User: What is the target, and where does the binder sit?

Reply: It is an ImmA/IrrE family metallo-endopeptidase from Weissella, possibly a single domain. The binder, a nanobody, sits where a loop and strand meet neighbouring helices. All structures and outcomes here are model predictions, not measurements.

User: These are the starting sequences, numbered sequentially rather than by an antibody scheme.

Target: MNETLIVGGTPYEVIEVEVIDNDPMIWGQTVYEKHQLLIKQGLDDVRKRQTIIHELLHAIFFESGYAEHEEEMVNRLGITLSAIKLVKENDTPETGMSDSELISFGF

Nanobody: QVQLQESGGGTVQPGGSLKLSCSAAPERTEGAVFEGWFRQAPGQEREFVAGIETSDGITYYADSVKGRFTISRDNAMNAVYLQMNSVKAEDTAVYYCAAMLGGYKLSSVASYNYWGQGTQVTVSS

Computed backbone of the complex, before any changes:
């Protein structure tokens, strides 16, 4: 069973596939007409999270009425978004990451 | 400011060899997941040549260079190399090294966050 993300009221499936468009250099792809976020199998957790967030941003822009949007912008925003952390009150300054955690997007 | 620097460009005869180097500044984040080489010939778009995953060293090559070029990485020197063998006239281009912090498509220029200034490779008899 694939996970589903509701993006502006529209359900998108997150689908892991062995290869996208017969090109092993593609790690992720948003298929707007099928409401699918395709993710290449075999990515480590960090790369997988970053890739899912990148494809999710494409869906967010599209569902928000920005059908045309630049890949460079999506890439830069996705990197920033994937690193957002929820910092708990008891975190200590010396690590900055002791009790903090990346925000989960359900995946 | 560009924090990647290419070296090793120059003129080489068809069938010859050339080795390009890319130095990565230490202040680049440890978050780089992929490093690669692109090239651009006059009147052409910048195209992917070769790349290497920073964690497990898996390499990728454009079809036009497979079997002739080899990418490698030296972690101790924080450097990436492109060994160009059996060069052809069509390999003439400006070669750029690039680093990806997070990505979706390894051959896409838009996936890469840092770029070198470029080094010219000219294949001529």
């Amino acid at each position: 069973m694939n996970e589903t993300l509701i993006v502006g009221g529209t359900p998108y499936e997150v689908i892991e596939v062995e290869v996208i468009d017969n090109d092993p250099m593609i790690w992720g792809q948003t298929v707007y007409e099928k409401h699918q976020l395709l993710i290449k199998q075999g990515l480590d957790d960090v790369r997988k999270r970053q890739t899912i967030i990148h494809e999710l941003l494409h869906a967010i822009f599209f569902e928000s009425g920005y059908a045309e949007h630049e890949e460079e912008m999506v890439n830069r925003l996705g990197i920033t978004l994937s690193a957002i952390k929820l910092v708990k009150e008891n975190d200590t300054p010396e690590t900055g990451m002791s009790d903090s955690e990346l925000i989960s997007f359900g995946f | 400011q560009v924090q990647l620097q290419e070296s090793g460009g120059g003129t080489v005869q068809p069938g010859g060899s050339l080795k390009l180097s890319c130095s990565a500044a230490p202040e680049r984040t440890e978050g780089a997941v992929f490093e690669g080489w692109f090239r651009q010939a006059p009147g052409q778009e910048r195209e992917f040549v070769a790349g290497i995953e920073t964690s497990d060293g898996i390499t990728y090559y454009a079809d036009s260079v497979k079997g002739r070029f080899t990418i490698s990485r030296d972690n101790a020197m924080n450097a990436v190399y492109l060994q160009m063998n059996s060069v052809k006239a069509e390999d003439t281009a400006v070669y750029y090294c690039a680093a990806m912090l997070g990505g979706y498509k390894l051959s896409s220029v838009a996936s890469y966050n840092y770029w070198g200034q470029g080094t010219q490779v000219t294949v001529s008899s």

Should I prioritize the nanobody swap Gly102→Lys?

Reply: No, predicted binding falls sharply. In CDR3, Gly102 hydrogen-bonds through its backbone to target Asn75. With lysine, no reliable pose emerges, perhaps because a long side chain cannot fit.

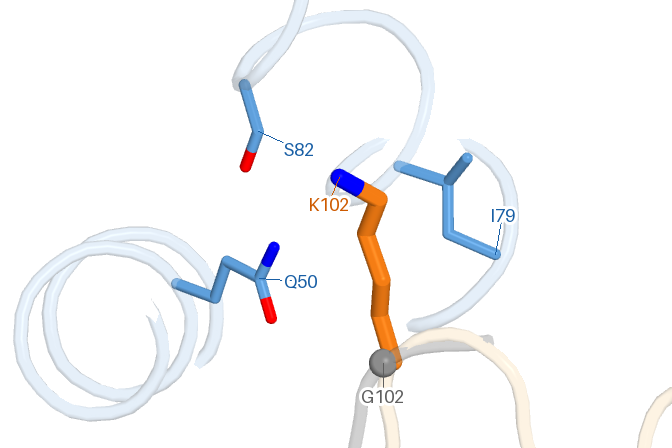
Gly102→Lys near target Gln50, Ile79 and Ser82, with the old side chain gray, the new orange and the target blue. The close-ups each come from a single predicted structure, whose polar contacts are dashed; the text goes by what most predictions agree on, which may be fewer bonds.

User: What is the expected effect of Val33→Ile + Glu53→Leu + Leu106→Ser?

Reply: Much weaker expected binding. Val33 (CDR1) touches target Trp27 and Arg47, Glu53 (CDR2) salt-bridges that arginine, and Leu106 (CDR3) rests on target Met25 and Trp27. The variant has no dependable pose; losing charge and hydrophobic bulk could both matter.

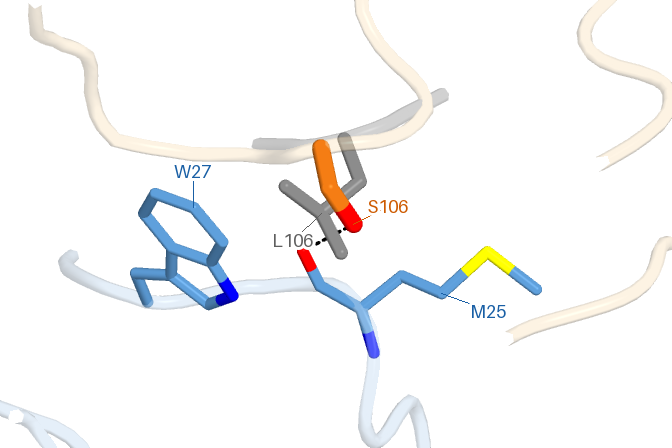
Leu106→Ser beside target Met25 and Trp27.

User: Does the nanobody bind better with Gly102→Arg?

Reply: No, it is predicted to bind worse. The pose becomes uncertain, as with lysine, suggesting that long, positive side chains do not suit this spot by target Asn75.

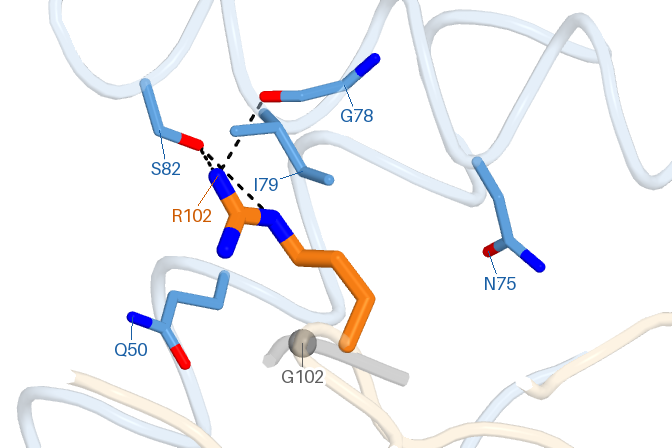
Gly102→Arg near target Gln50, Asn75 and Ile79.

User: Does Leu101→Ala strengthen binding?

Reply: No, modelled binding weakens. This CDR3 leucine leans on target Ile79. Alanine is probably too short to keep that hydrophobic contact, and no convincing pose remains.

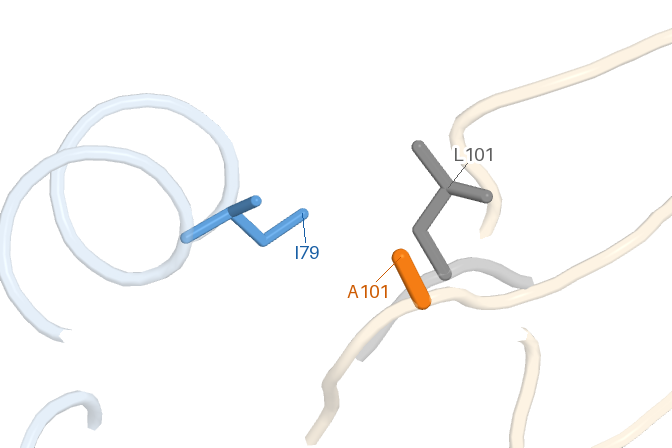
Leu101→Ala beside target Ile79.

User: Should I prioritize Tyr104→Trp?

Reply: Yes, predicted binding rises, making this the current lead. Both CDR3 residues form backbone hydrogen bonds with target Trp27 and Gly28 and lie against target His54 and Glu71. The partners are unchanged, but the larger ring may fill the space better.

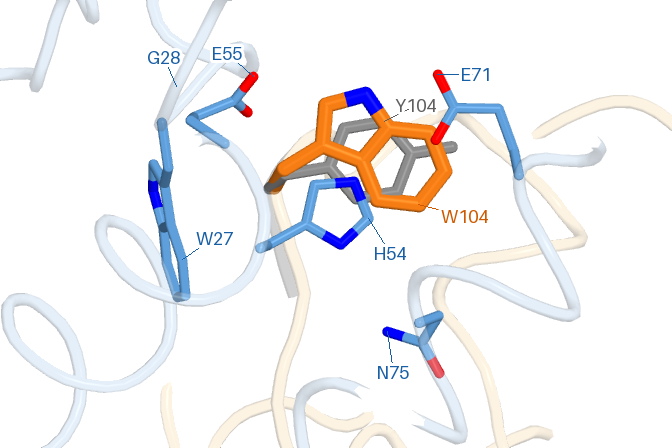
Tyr104→Trp among target Trp27, Gly28, His54 and Glu71.

User: What should I expect from Lys105→Arg?

Reply: Diminished binding is expected. Either CDR3 side chain rests on target Ile26, and the nanobody's Trp104 even adds a contact with target Asn75. The contacts do not explain the decline.

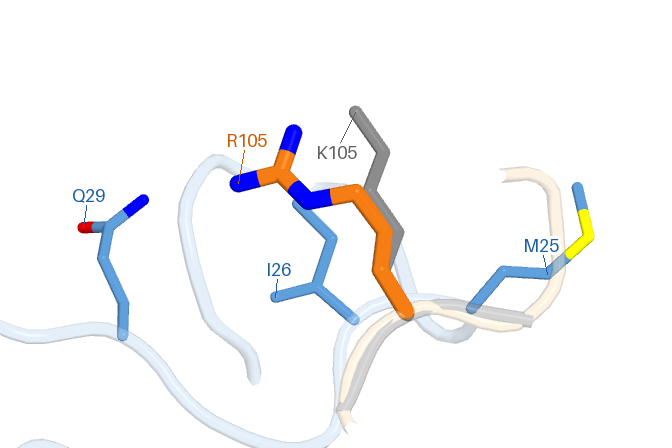
Lys105→Arg near target Met25, Ile26 and Gln29.

User: Is binding better with Glu53→Met?

Reply: No, it is predicted to be about the same, so glutamate stays. Methionine trades the salt bridge to target Arg47 for packing against that residue and target Trp27, which may compensate.

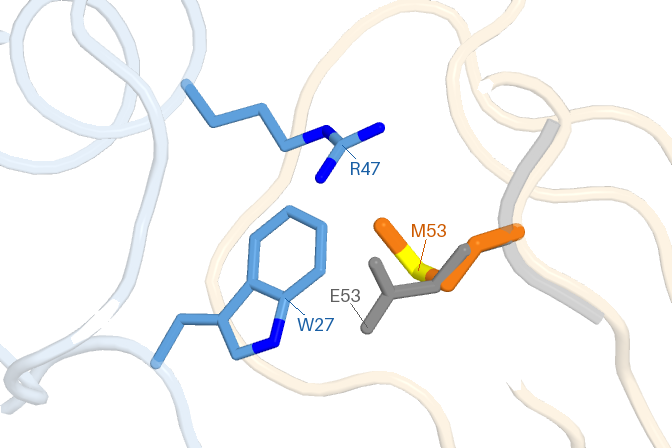
Glu53→Met beside target Trp27 and Arg47.

User: Does Val33→Glu + Glu53→Gln + Tyr60→Phe bind more strongly than the current lead?

Reply: No, computed binding weakens. Glu33 gains a salt bridge to target Arg47 but loses target Trp27, while Gln53 gives up its bridge and only grazes that tryptophan. In CDR2, Phe60 keeps tyrosine's contact with target Met25. No single swap can be blamed.

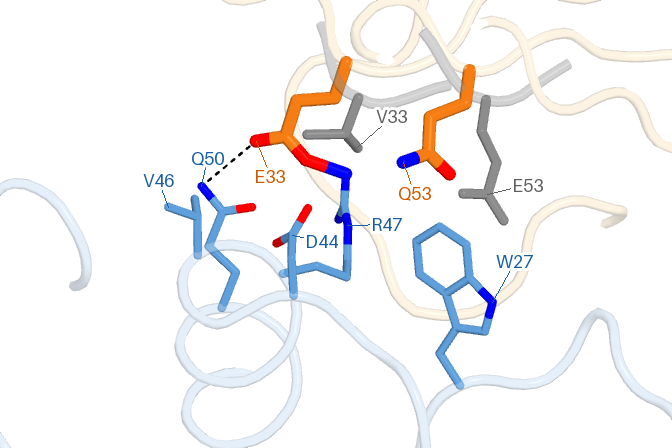
Val33→Glu + Glu53→Gln near target Trp27, Arg47 and Gln50.

User: Is Tyr60→Met worth prioritizing?

Reply: No, predicted binding falls. Methionine still touches target Met25, but a flat, rigid ring may support it better than a flexible chain does.

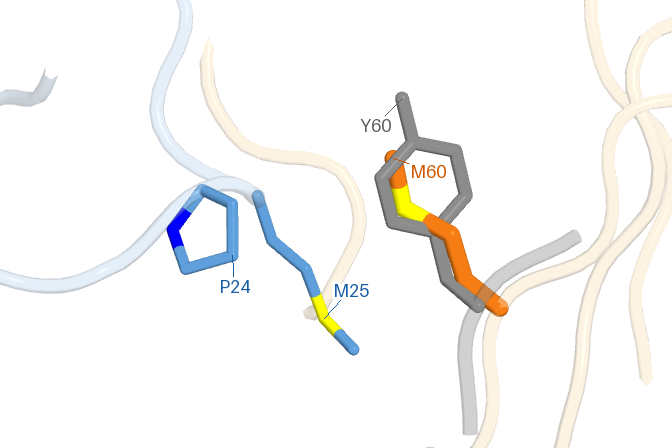
Tyr60→Met beside target Pro24 and Met25.

User: What is the expected effect of Ser55→Thr + Ala110→Thr + Ser111→Tyr?

Reply: A large predicted loss. In the current lead, Ser55 (CDR2) hydrogen-bonds to target Arg47; in CDR3, Ala110 meets target Glu71 and Glu72, and Ser111 brushes target Asn75. All three grow, so crowding might explain why no trustworthy pose appears.

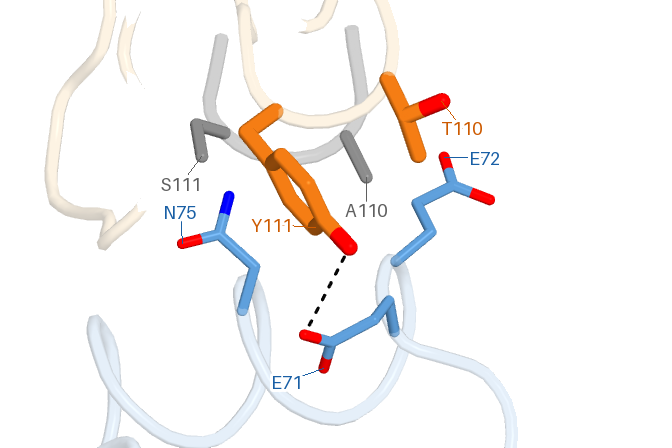
Ala110→Thr + Ser111→Tyr near target Glu71, Glu72 and Asn75.

User: Does the nanobody bind better with Gly103→Ser?

Reply: No, far worse in the prediction. The backbone of Gly103, in CDR3, hydrogen-bonds to target Thr51. Even serine leaves the pose unresolved, suggesting a tight space or a backbone bend that needs glycine.

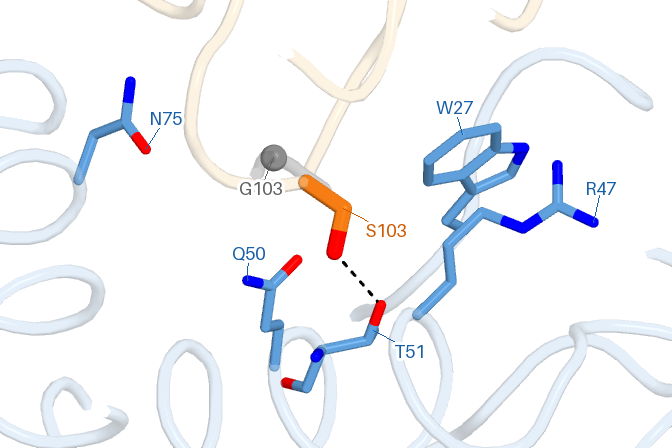
Gly103→Ser near target Arg47, Gln50 and Thr51.

User: Does Ser55→Tyr + Gly103→Thr + Ser107→Pro strengthen binding?

Reply: No, modelled binding weakens greatly, without a reliable pose. Previously, Ser55 and Gly103 bond to target Arg47 and Thr51, and Ser107 (CDR3) skims target Met25. Replacing the glycine could suffice, given the serine result, though the others may contribute.

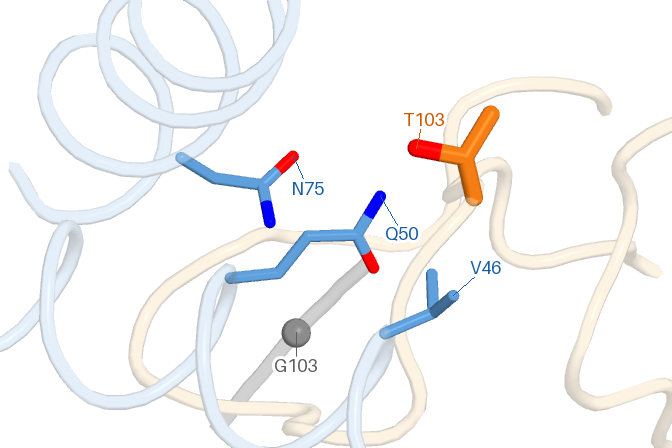
Gly103→Thr, laid onto the earlier pose, near target Val46, Gln50 and Asn75.

User: Should I prioritize Gly103→Lys + Ala110→Lys + Asn113→Lys?

Reply: No, predicted binding drops steeply and the pose is uncertain. Asn113, in CDR3, had a hydrogen bond to target Asn75. Lysines might seem to suit target Glu71 and Glu72, beside the nanobody's Ala110, but losing Gly103 may outweigh any attraction.

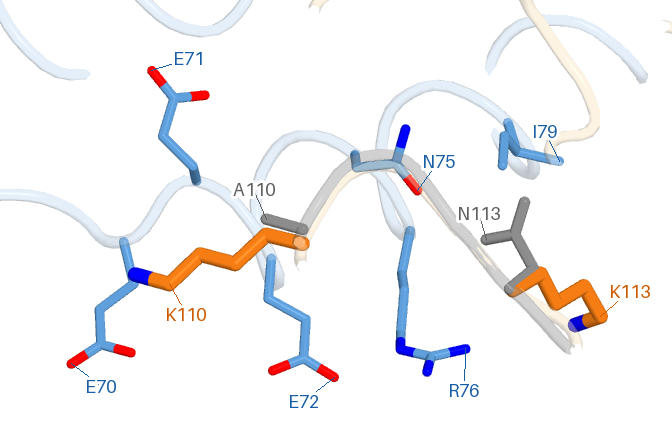
Asn113→Lys + Ala110→Lys, laid onto the earlier pose, near target Glu71, Glu72 and Asn75.

User: What should I expect from Val33→Ile + Lys105→Ser + Leu106→Pro?

Reply: Binding is expected to diminish. Ile33 keeps valine's contacts and adds a backbone hydrogen bond to target Arg47. Ser105 leaves target Ile26 to bond with the target's Met25 backbone. Pro106 retains leucine's packing but, lacking an amide hydrogen, loses its backbone bond to that methionine, one plausible cost. Nanobody Asn113 also releases target Asn75, which Ser111 picks up.

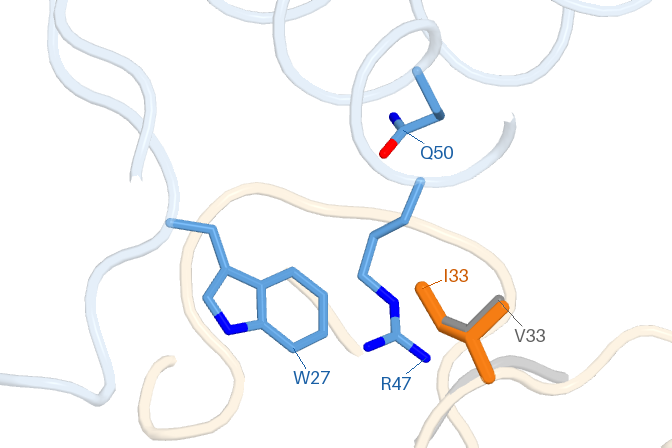
Val33→Ile beside target Trp27, Arg47 and Gln50.

User: Is binding better with Asn113→His?

Reply: No, predicted binding is about the same, and asparagine stays. Histidine drops the hydrogen bond to target Asn75 and hardly reaches target Arg76, while nanobody Trp104 gains contact with target Asn75. That bond seems dispensable.

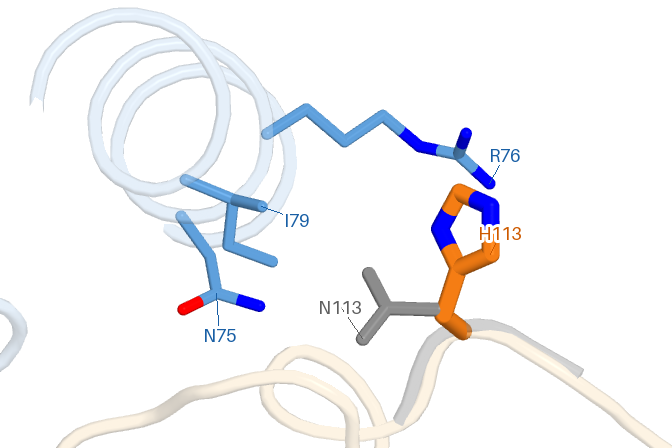
Asn113→His near target Asn75, Arg76 and Ile79.

User: Does Tyr60→Trp + Leu106→Phe + Ser111→Leu bind more strongly than the current lead?

Reply: No, computed binding is far weaker, with no credible pose. Tyr60 and Leu106 both touch target Met25, so enlarging them together may overcrowd it. The bulkier Leu111, by target Asn75, could also contribute.

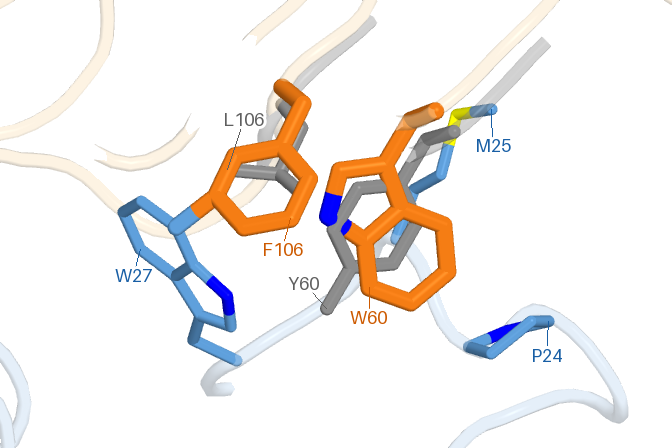
Leu106→Phe + Tyr60→Trp around target Pro24, Met25 and Trp27.

User: Should I prioritize Val33→Trp + Lys105→Arg + Asn113→Gln?

Reply: Yes, predicted binding rises, and this becomes the current lead. Trp33 keeps target Trp27 and Arg47, adds a backbone bond to the latter and reaches target Gln50. Arg105 stays on target Ile26. Gln113 moves from target Asn75 to Ile79, while nanobody Trp104 and Ala110 engage that asparagine. Arg105 alone was unfavorable, so the other swaps may supply the gain, but neither is isolated.

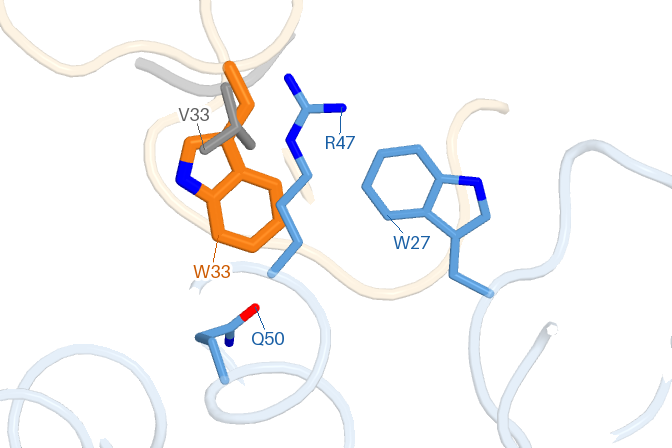
Val33→Trp beside target Trp27, Arg47 and Gln50.

User: What is the expected effect of Phe34→Ile?

Reply: Much stronger expected binding, making this the current lead. Neither CDR1 residue steadily touches the target, so the effect is probably indirect, perhaps through loop reshaping. Nanobody Glu35 gains a salt bridge to target Arg47, Glu53 packs against target Trp27, and Tyr60 reaches target Pro24. Meanwhile, Trp33 lets go of target Trp27 and Arg47.

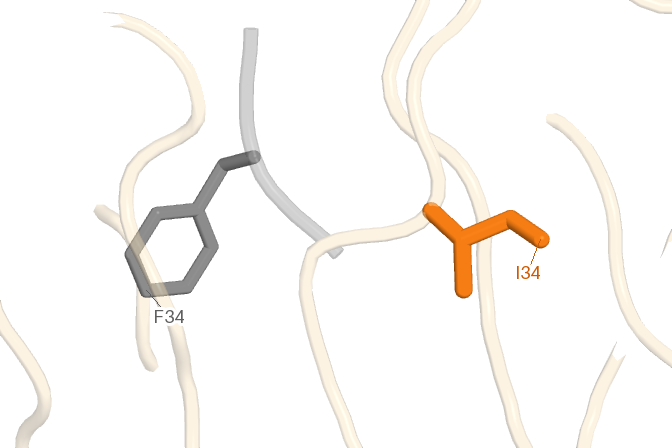
Phe34→Ile, with the old binder laid onto the new pose and no target residue close enough to draw.

User: Does the nanobody bind better with Ser107→Phe?

Reply: No, it is predicted to bind far worse. Serine now nestles against target Met25. A phenyl ring may not fit there, and the variant has no dependable pose.

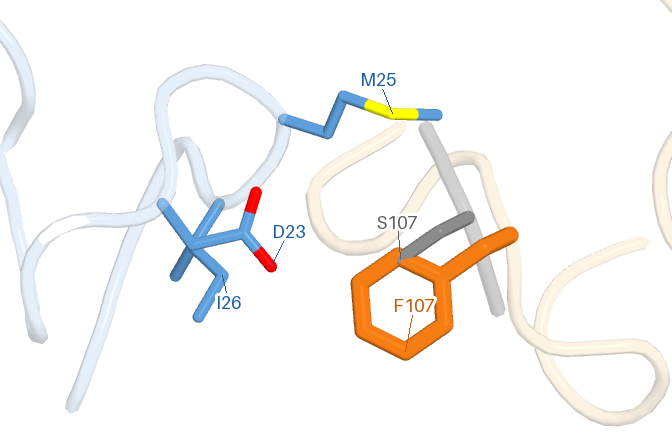
Ser107→Phe near target Asp23, Met25 and Ile26.

User: Which design is best overall?

Reply: The one with Val33→Trp + Phe34→Ile + Tyr104→Trp + Lys105→Arg + Asn113→Gln. It is predicted to bind far better than the start, with a confidently modelled interface.

Sequence: QVQLQESGGGTVQPGGSLKLSCSAAPERTEGAWIEGWFRQAPGQEREFVAGIETSDGITYYADSVKGRFTISRDNAMNAVYLQMNSVKAEDTAVYYCAAMLGGWRLSSVASYQYWGQGTQVTVSS

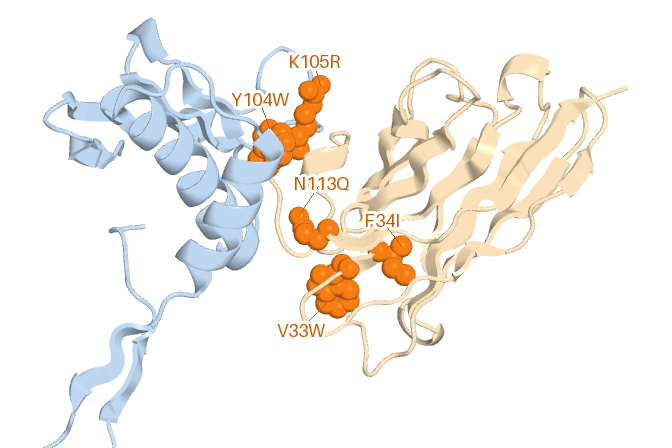
The final complex, target pale blue and nanobody pale orange, with changed side chains as orange spheres.

User: What does this target want from a binder?

Reply: The predictions favor a CDR3 with Trp104 and Leu106 pairing their backbones with target Met25, Trp27 and Gly28, and the tryptophan ring against target His54, Glu71 and Asn75. They favor hydrophobic cover: nanobody Phe48, Tyr60 and Leu106 on target Met25, Met100 on target Trp27, and Leu101 on target Ile79.

In the best model, nanobody Glu35 and Arg105 form salt bridges with target Arg47 and Asp23, respectively, though arginine did not help when introduced alone. Away from the interface, isoleucine is favored over phenylalanine at nanobody position 34, while positions 53 and 113 tolerate some change.

The predictions favor keeping the nanobody's Gly102, Gly103 and small Ser107. Avoid long, positive side chains at 102, even serine at 103, a bulky ring at 107, shortening Leu101 to alanine, and trading Tyr60 for methionine.